A loop tyrosine, followed by a glycine and a glutamate, marks the site on large ribosomal subunit protein uL14 from Aquifex aeolicus against which a nanobody (VHH) is modelled here. All structures and outcomes are computed, so each verdict reflects a predicted score for the interface and not a measured affinity.

The target sequence is: MIQRQTYLNVADNSGAKKVQVIGIPYAPRKYATLGDVVTVTVKEALPQGNAKKGKIYRAIIVRTAKEVRRPDGSYIKFDDNACVLLNQYGEPLGTRVLGPIAREVRNKGFTKIASLAPEVV

The starting nanobody is: EVQLVESGGGLVQPGGSLTLSCAASGFTISDYRMAWYRQAPGKKRELVAGINLYNIPFYADSVKGRFTISRDNAKNSVYLQMNSLRAEDTAVYYCAAIDPDAKDWSNPKYWGQGTLVTVSS

Predicted starting complex, target first:
Amino acid sequence: MIQRQTYLNVADNSGAKKVQVIGIPYAPRKYATLGDVVTVTVKEALPQGNAKKGKIYRAIIVRTAKEVRRPDGSYIKFDDNACVLLNQYGEPLGTRVLGPIAREVRNKGFTKIASLAPEVV
Amino acid sequence: EVQLVESGGGLVQPGGSLTLSCAASGFTISDYRMAWYRQAPGKKRELVAGINLYNIPFYADSVKGRFTISRDNAKNSVYLQMNSLRAEDTAVYYCAAIDPDAKDWSNPKYWGQGTLVTVSS
């Protein structure tokens, strides 16, 4: 489950590799799930990427390692916890999404992010 | 015919609050980035707040924590809640629609006529 201090892989080509959750702005929830927007700080990044180490960004959760139950009774889980970073306007910071993402992202209205992904599951 | 019609401007004391409304007709705001700009006398028009297609807002540094943008796609309307108003917030406020495919927010496709906000004691 994803909460404050959880580390996430970055599933885009923004240049960030790992981030840490520092806030979940839609309190009162302690946990974030697929399609939620969180506040993160960049812990690992490529030197020449758009995302800068130590900087704070908003990010969308696109994969979770813990099962998420769907309305039809099925479950989804992934091998990692991952996110896509957003720019100052709330739009994708990168130009590509790496690996599969959860359908919940598209269902919550993030169609641009879904279109940049190779697979939506 | 496309129209954006702002309302809610007026005279208010410092520390006071106003809510601006923007009613759109002739197009569907859910397909657009929506923004509020302002222009004080003798100054350049500046972007104050925006809200993208995914309902994610952003704000100019000068208004963060005091202003809140929102949209109601069912009413085809955009709002700006302005709290803790200051004299420097005095300006004509404009509602604008920006093409979702535009490279940035600097060239709105549609503009309203503006509503005057005056903050003085």

Residues are numbered sequentially along each chain, not by an antibody scheme. In the starting model, binder Arg33 in CDR1 forms a salt bridge with target Glu91. In CDR2, Asn52 hydrogen-bonds to the backbone of target Tyr89 and Gly90, while Tyr54 lies against target Gly109 and Phe110 and hydrogen-bonds to the backbone of Lys112. Binder Ile56 touches target Gly90 and Phe110, and the backbone of binder Pro57 hydrogen-bonds to target Arg58. Binder Phe58 in CDR2 and Trp105 in CDR3 rest against target Tyr89. Each candidate is a single edit of the working design, the best sequence up to that point, and is compared with it.

The first candidate carries R33Y in CDR1, and predicted affinity falls sharply. The arginine pairs with target Glu91, whereas the tyrosine variant cannot be placed on the target with confidence. A neutral ring offers the carboxylate no countercharge, which is a likely cause of the loss. The starting sequence remains the working design.

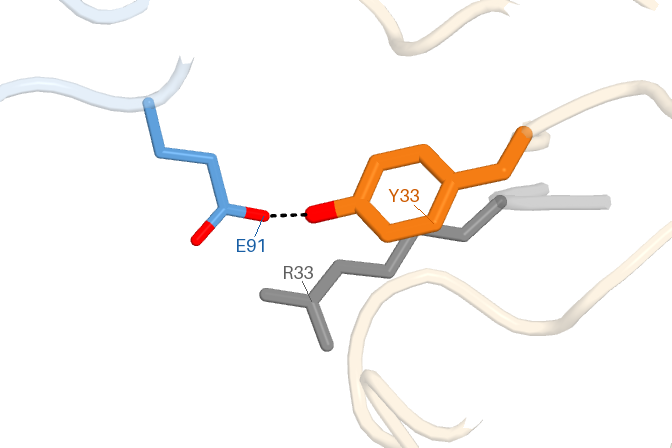
The R33Y edit beside target Glu91, with the old side chain in gray, the new one in orange and the target residue in blue. Throughout, dashed lines are the polar contacts of just the one model drawn; the discussion ignores those that don't recur across predictions.

With R33K at the same position, the candidate is slightly inferior by the score. Lysine keeps the salt bridge to target Glu91, but nearby contacts rearrange. Binder Asn52 and Tyr54 now touch Glu91 and binder Leu53 reaches target Lys112, while Tyr54 leaves target Gly109 and Phe110 and loses its hydrogen bond to the Lys112 backbone. Positive charge thus seems to be the main requirement, with the longer, flat-tipped arginine perhaps fitting a little better. Arg33 stays.

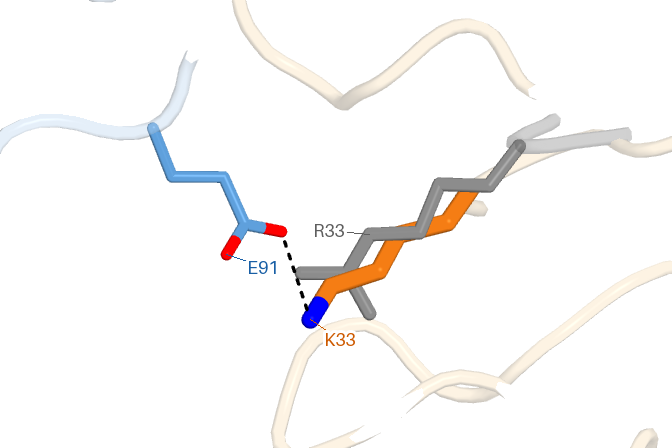
The R33K edit, shown with target Glu91.

N107D, in CDR3, leaves predicted affinity essentially unchanged. Neither the amide nor the acid makes a lasting contact with the target, which probably explains why the added charge matters little. Elsewhere, binder Asn52 gains contact with target Glu91 and binder Tyr54 loses contact with target Gly109. The edit is not adopted.

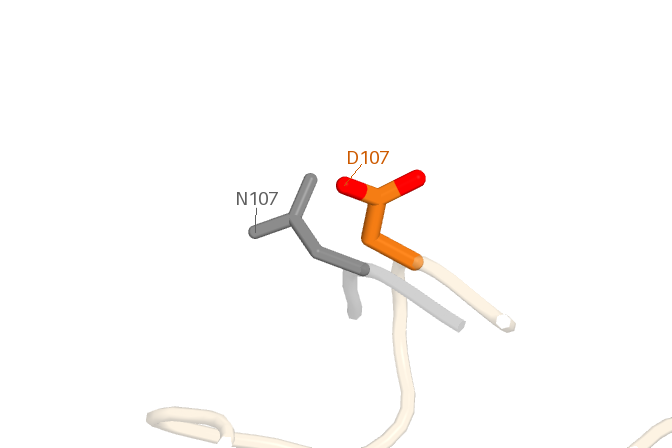
The N107D edit, with no target residue near enough to be drawn.

The CDR2 edit P57D scores about level with the working design. The hydrogen bond to target Arg58 comes from the binder's backbone and survives the exchange, but the aspartate forms no salt bridge with that arginine. Binder Asn52 picks up target Glu91, and binder Tyr54 trades target Gly109 and its bond to the Lys112 backbone for contact with Glu91 and Pro92. Placing an acid near a basic residue evidently does not ensure a gain, and the proline is retained.

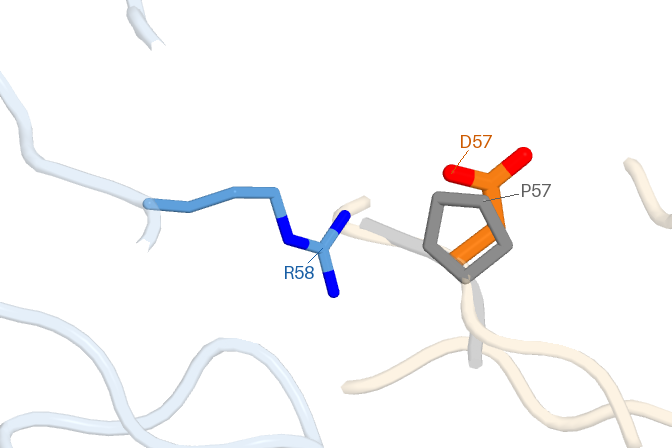
The P57D edit, shown with target Arg58.

I56L changes the neighbouring CDR2 residue, and predicted affinity rises. Isoleucine touches target Gly90 and Phe110; leucine keeps Gly90 and, in place of Phe110, meets Val37 on a target strand. The side chains are equal in size and similarly hydrophobic, but leucine branches one carbon farther from the backbone, which may let it settle better into this nonpolar patch. I56L enters the working design.

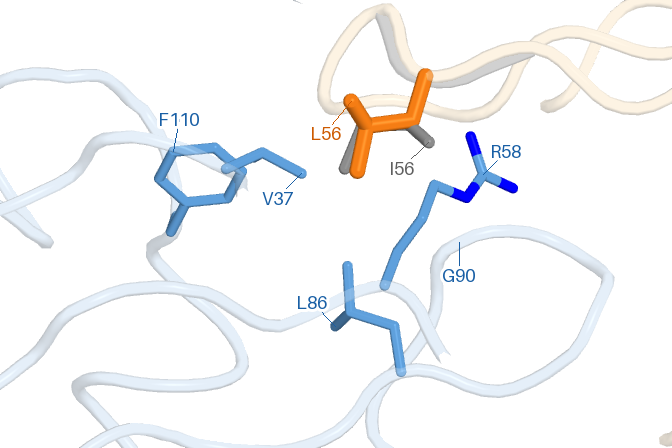
The I56L edit among target Val37, Arg58, Leu86, Gly90 and Phe110.

A candidate with Y54V, also in CDR2, is far inferior by the score. Valine still touches target Gly109 and Phe110, as the tyrosine does, but binder Asn52 loses its hydrogen bonds to the backbone of target Tyr89 and Gly90. A new backbone hydrogen bond from binder Asn55 to target Tyr26 and contact between binder Leu56 and target Phe110 do not compensate. One reading is that a short side chain branched at the beta carbon reaches this surface only by pulling CDR2 out of register. The edit is discarded.

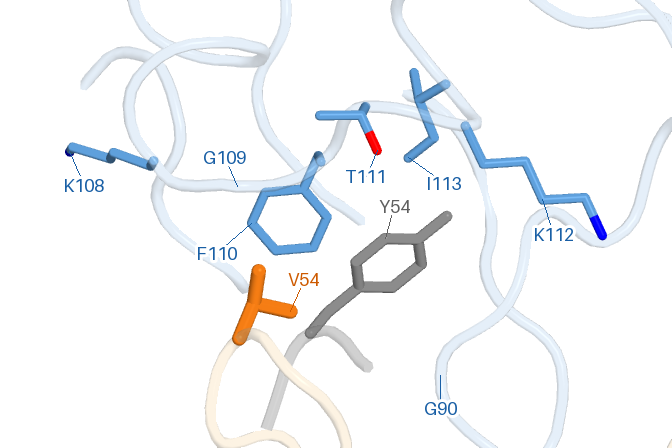
The Y54V edit, shown with target Gly90 and the stretch from Lys108 to Ile113.

When N52H is introduced in CDR2, predicted affinity falls steeply. Like asparagine, histidine hydrogen-bonds to the backbone of target Tyr89 and Gly90, and its ring also presses on Gly90 and Phe110, but the nanobody shifts on the target. Binder Leu47, Leu53 and Tyr54 gain contact with target Tyr89, Gly109 and Lys108, respectively, while Tyr54 leaves target Phe110 and binder Leu56 leaves target Gly90. The ring appears too bulky for the original arrangement, and the new contacts do not make up for the displacement. Asn52 is kept.

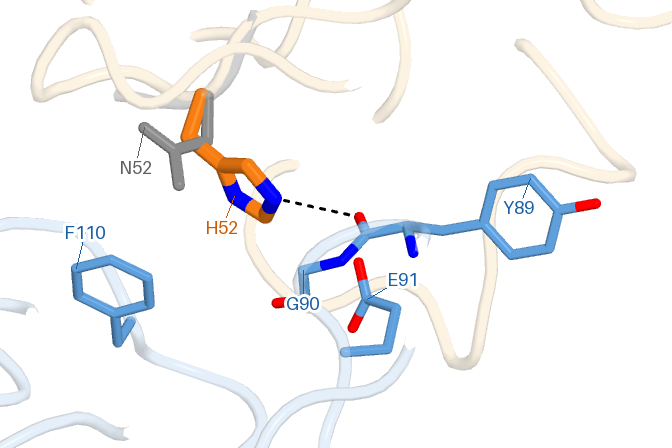
The N52H edit with target Tyr89, Gly90, Glu91 and Phe110, the old binder overlaid on the new pose.

The edit L53I makes no appreciable difference to the score. This CDR2 position has no consistent target contact with either side chain, so moving the branch point would be expected to do little. The contact between binder Trp105 and target Tyr89 drops out of this model without an evident penalty. The working design keeps Leu53.

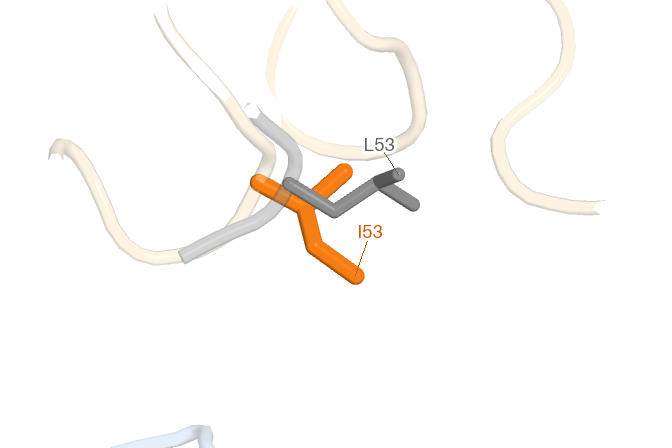
The L53I edit, with no target residue within drawing distance.

With P57S in CDR2, predicted affinity rises slightly. Serine makes the same backbone hydrogen bond to target Arg58 as proline, so the contacts do not explain the gain. Removing the proline ring might let the backbone relax, although aspartate also removes it and brings no clear benefit. P57S is carried forward alongside I56L.

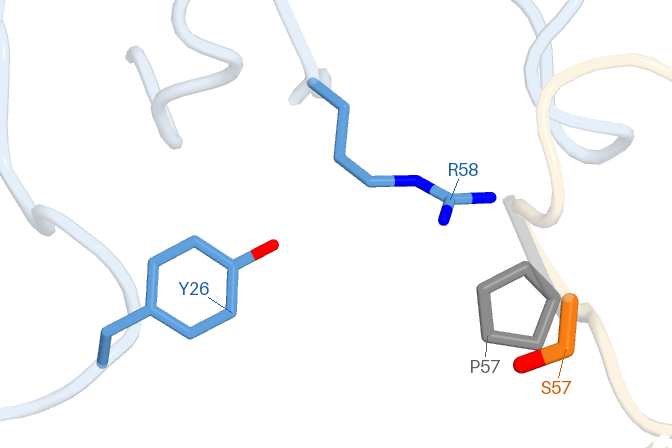
The P57S edit, shown with target Tyr26 and Arg58.

Y54I yields a candidate that is much inferior by the score. Tyrosine lies against target Gly109 and Phe110, but with isoleucine no reliable binding arrangement emerges. Isoleucine shares the beta branch of valine, and their similar results suggest that hydrophobicity alone is insufficient here: reach, or a lack of bulk near the backbone, probably matters too. The working design is unchanged.

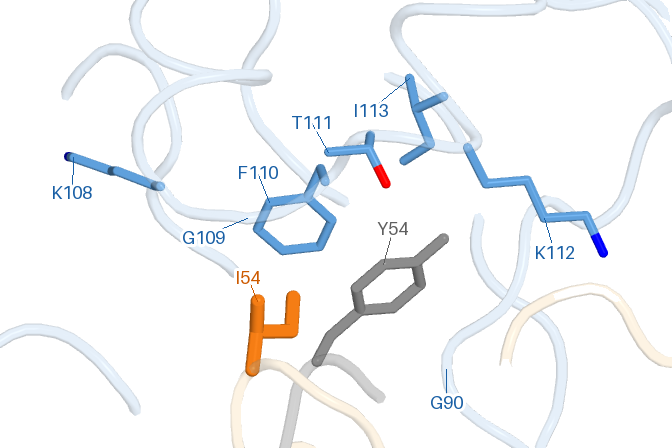
The Y54I edit beside target Gly90 and residues Lys108 through Ile113.

For N52K, predicted affinity falls by a wide margin. In the working design, binder Asn52 hydrogen-bonds to the backbone of target Tyr89 and Gly90 and also touches Glu91; the lysine variant has no dependable placement. Although lysine could in principle pair with the glutamate, this result and that for histidine suggest a confined space suited to a compact amide. The asparagine remains.

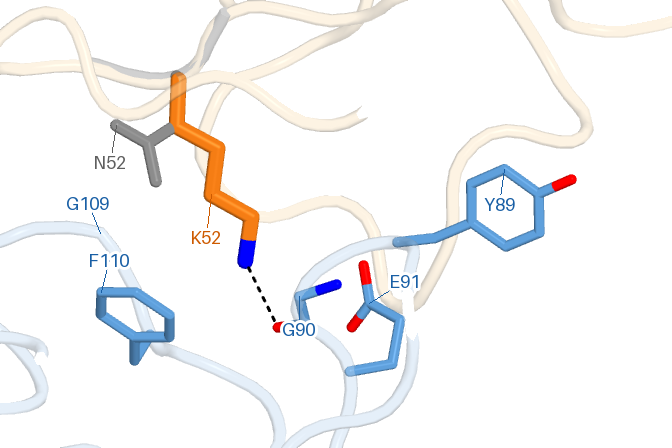
The N52K edit with target Tyr89, Gly90, Glu91, Gly109 and Phe110, the old binder superimposed on the new pose.

F58G removes a CDR2 side chain, and the candidate is far inferior by the score. The binder's phenylalanine rests on target Tyr89, and without it the modelled complex becomes uncertain. Glycine both gives up the aromatic surface and loosens the backbone, and either effect could contribute. The edit is not taken forward.

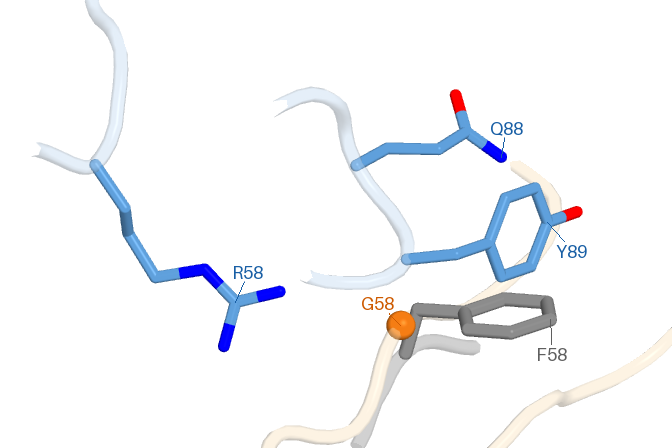
The F58G edit, shown with target Arg58, Gln88 and Tyr89.

The edit L56V shortens a CDR2 side chain by one carbon, and predicted affinity falls greatly. Leucine spans target Val37 and Gly90, whereas the valine variant cannot be positioned reliably. The order at this position is therefore leucine, isoleucine, valine, consistent with a patch that needs enough nonpolar length to be reached. Leu56 stays in place.

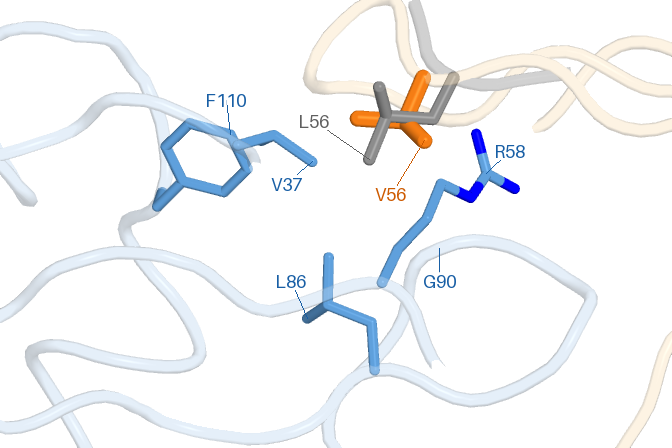
The L56V edit among target Val37, Arg58, Leu86, Gly90 and Phe110.

In CDR3, W105D proves far inferior by the score. Tryptophan lies against target Tyr89, and the aspartate variant gives no trustworthy model of the complex. A small charged group is presumably a poor substitute for a broad ring beside a tyrosine, and it may also be repelled by target Glu91. Because the Tyr89 contact lapses without penalty in the L53I candidate, its loss may not be the whole explanation. Trp105 is retained.

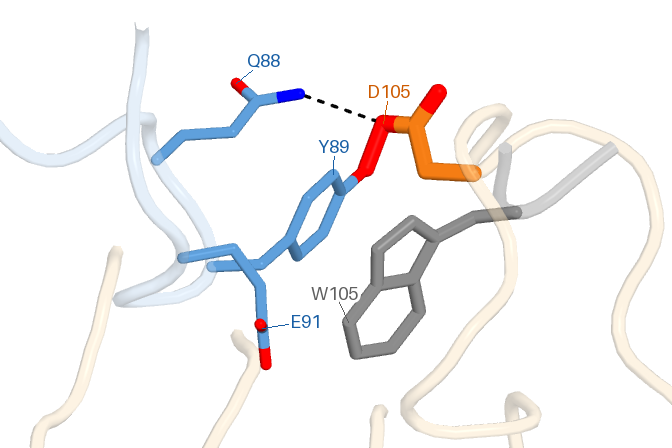
The W105D edit, shown with target Gln88, Tyr89 and Glu91.

The candidate bearing Y54M is slightly superior by the score. Where tyrosine touches target Gly109 and Phe110, methionine touches Phe110 alone, and binder Leu56 now contacts that ring as well. An aromatic side chain is thus not required at this CDR2 position. Long, flexible and unbranched, methionine plausibly supplies the reach that valine and isoleucine lack without crowding the backbone. Y54M joins the working design.

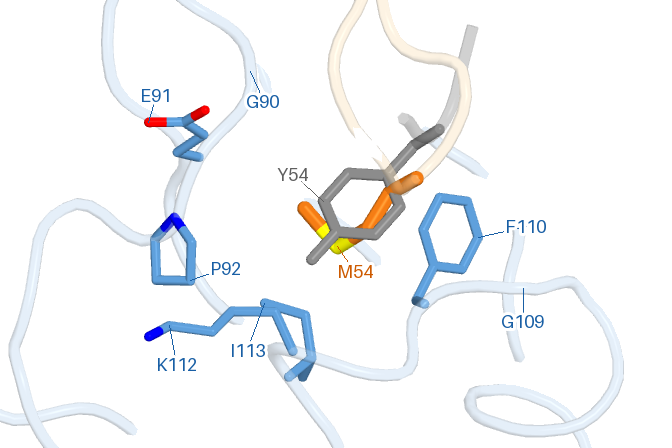
The Y54M edit with target Gly90, Glu91, Pro92, Gly109, Phe110, Lys112 and Ile113.

On making S57W in CDR2, predicted affinity falls sharply. The backbone hydrogen bond to target Arg58 persists, the tryptophan and binder Leu56 each gain contact with target Tyr26, and binder Met54 reaches target Gly109. However, binder Asn52 loses contact with target Glu91, and binder Arg33 comes close to the similarly charged target Lys112. The large ring may disturb the rest of the interface at a cost greater than its own packing repays. Ser57 is kept.

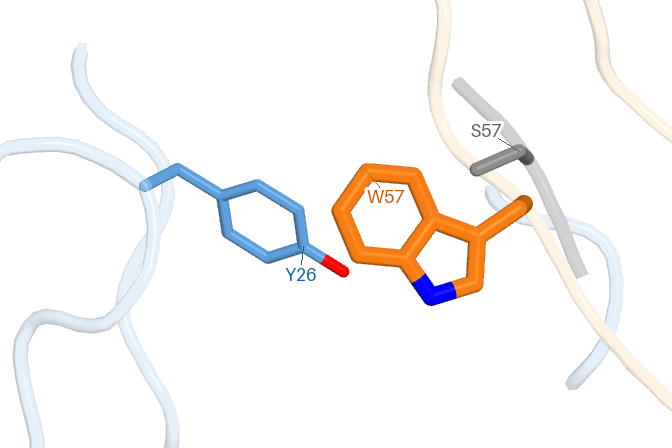
The S57W edit, shown with target Tyr26.

The best design overall combines Y54M, L56 from the edit I56L, and P57S, all in CDR2. It is far superior to the starting nanobody by the score, and its interface is predicted with moderate confidence.

Its sequence is: EVQLVESGGGLVQPGGSLTLSCAASGFTISDYRMAWYRQAPGKKRELVAGINLMNLSFYADSVKGRFTISRDNAKNSVYLQMNSLRAEDTAVYYCAAIDPDAKDWSNPKYWGQGTLVTVSS

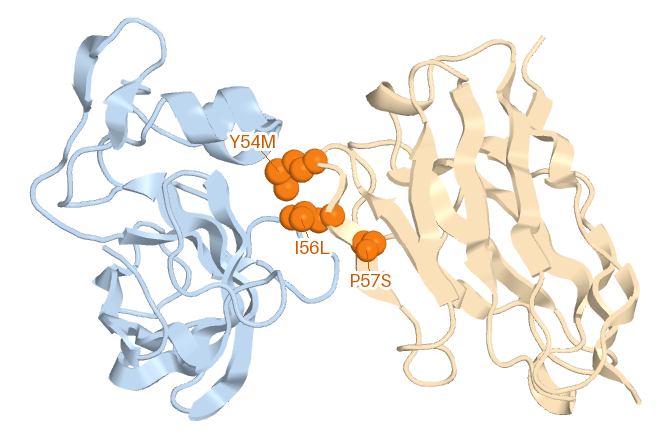
The whole final complex, with the target in pale blue, the binder in pale orange and the side chains that differ from the start as orange spheres.

The predictions favor a binder that engages the target's Tyr89 to Glu91 loop with both polar and aromatic groups. Binder position 33 calls for a positive charge opposite target Glu91, with arginine slightly ahead of lysine. Position 52 is best served, among the residues tried, by a compact asparagine that hydrogen-bonds to the backbone of target Tyr89 and Gly90, while binder Phe58 and Trp105 supply rings against Tyr89. Beside this loop, the models prefer nonpolar side chains with reach and no beta branch: binder Met54 on target Phe110, with tyrosine close behind, and binder Leu56 on target Gly90 and Phe110 in the final model. Binder position 57 meets target Arg58 through its backbone, and a small serine suits it.

The predictions disfavor removing the charge at binder position 33, enlarging 52, placing valine or isoleucine at 54, shortening 56, putting a bulky ring at 57, or exchanging the aromatics at 58 and 105 for small residues. Conservative edits at binder positions 53 and 107, which lack a steady hold on the target, leave predicted affinity about where it is.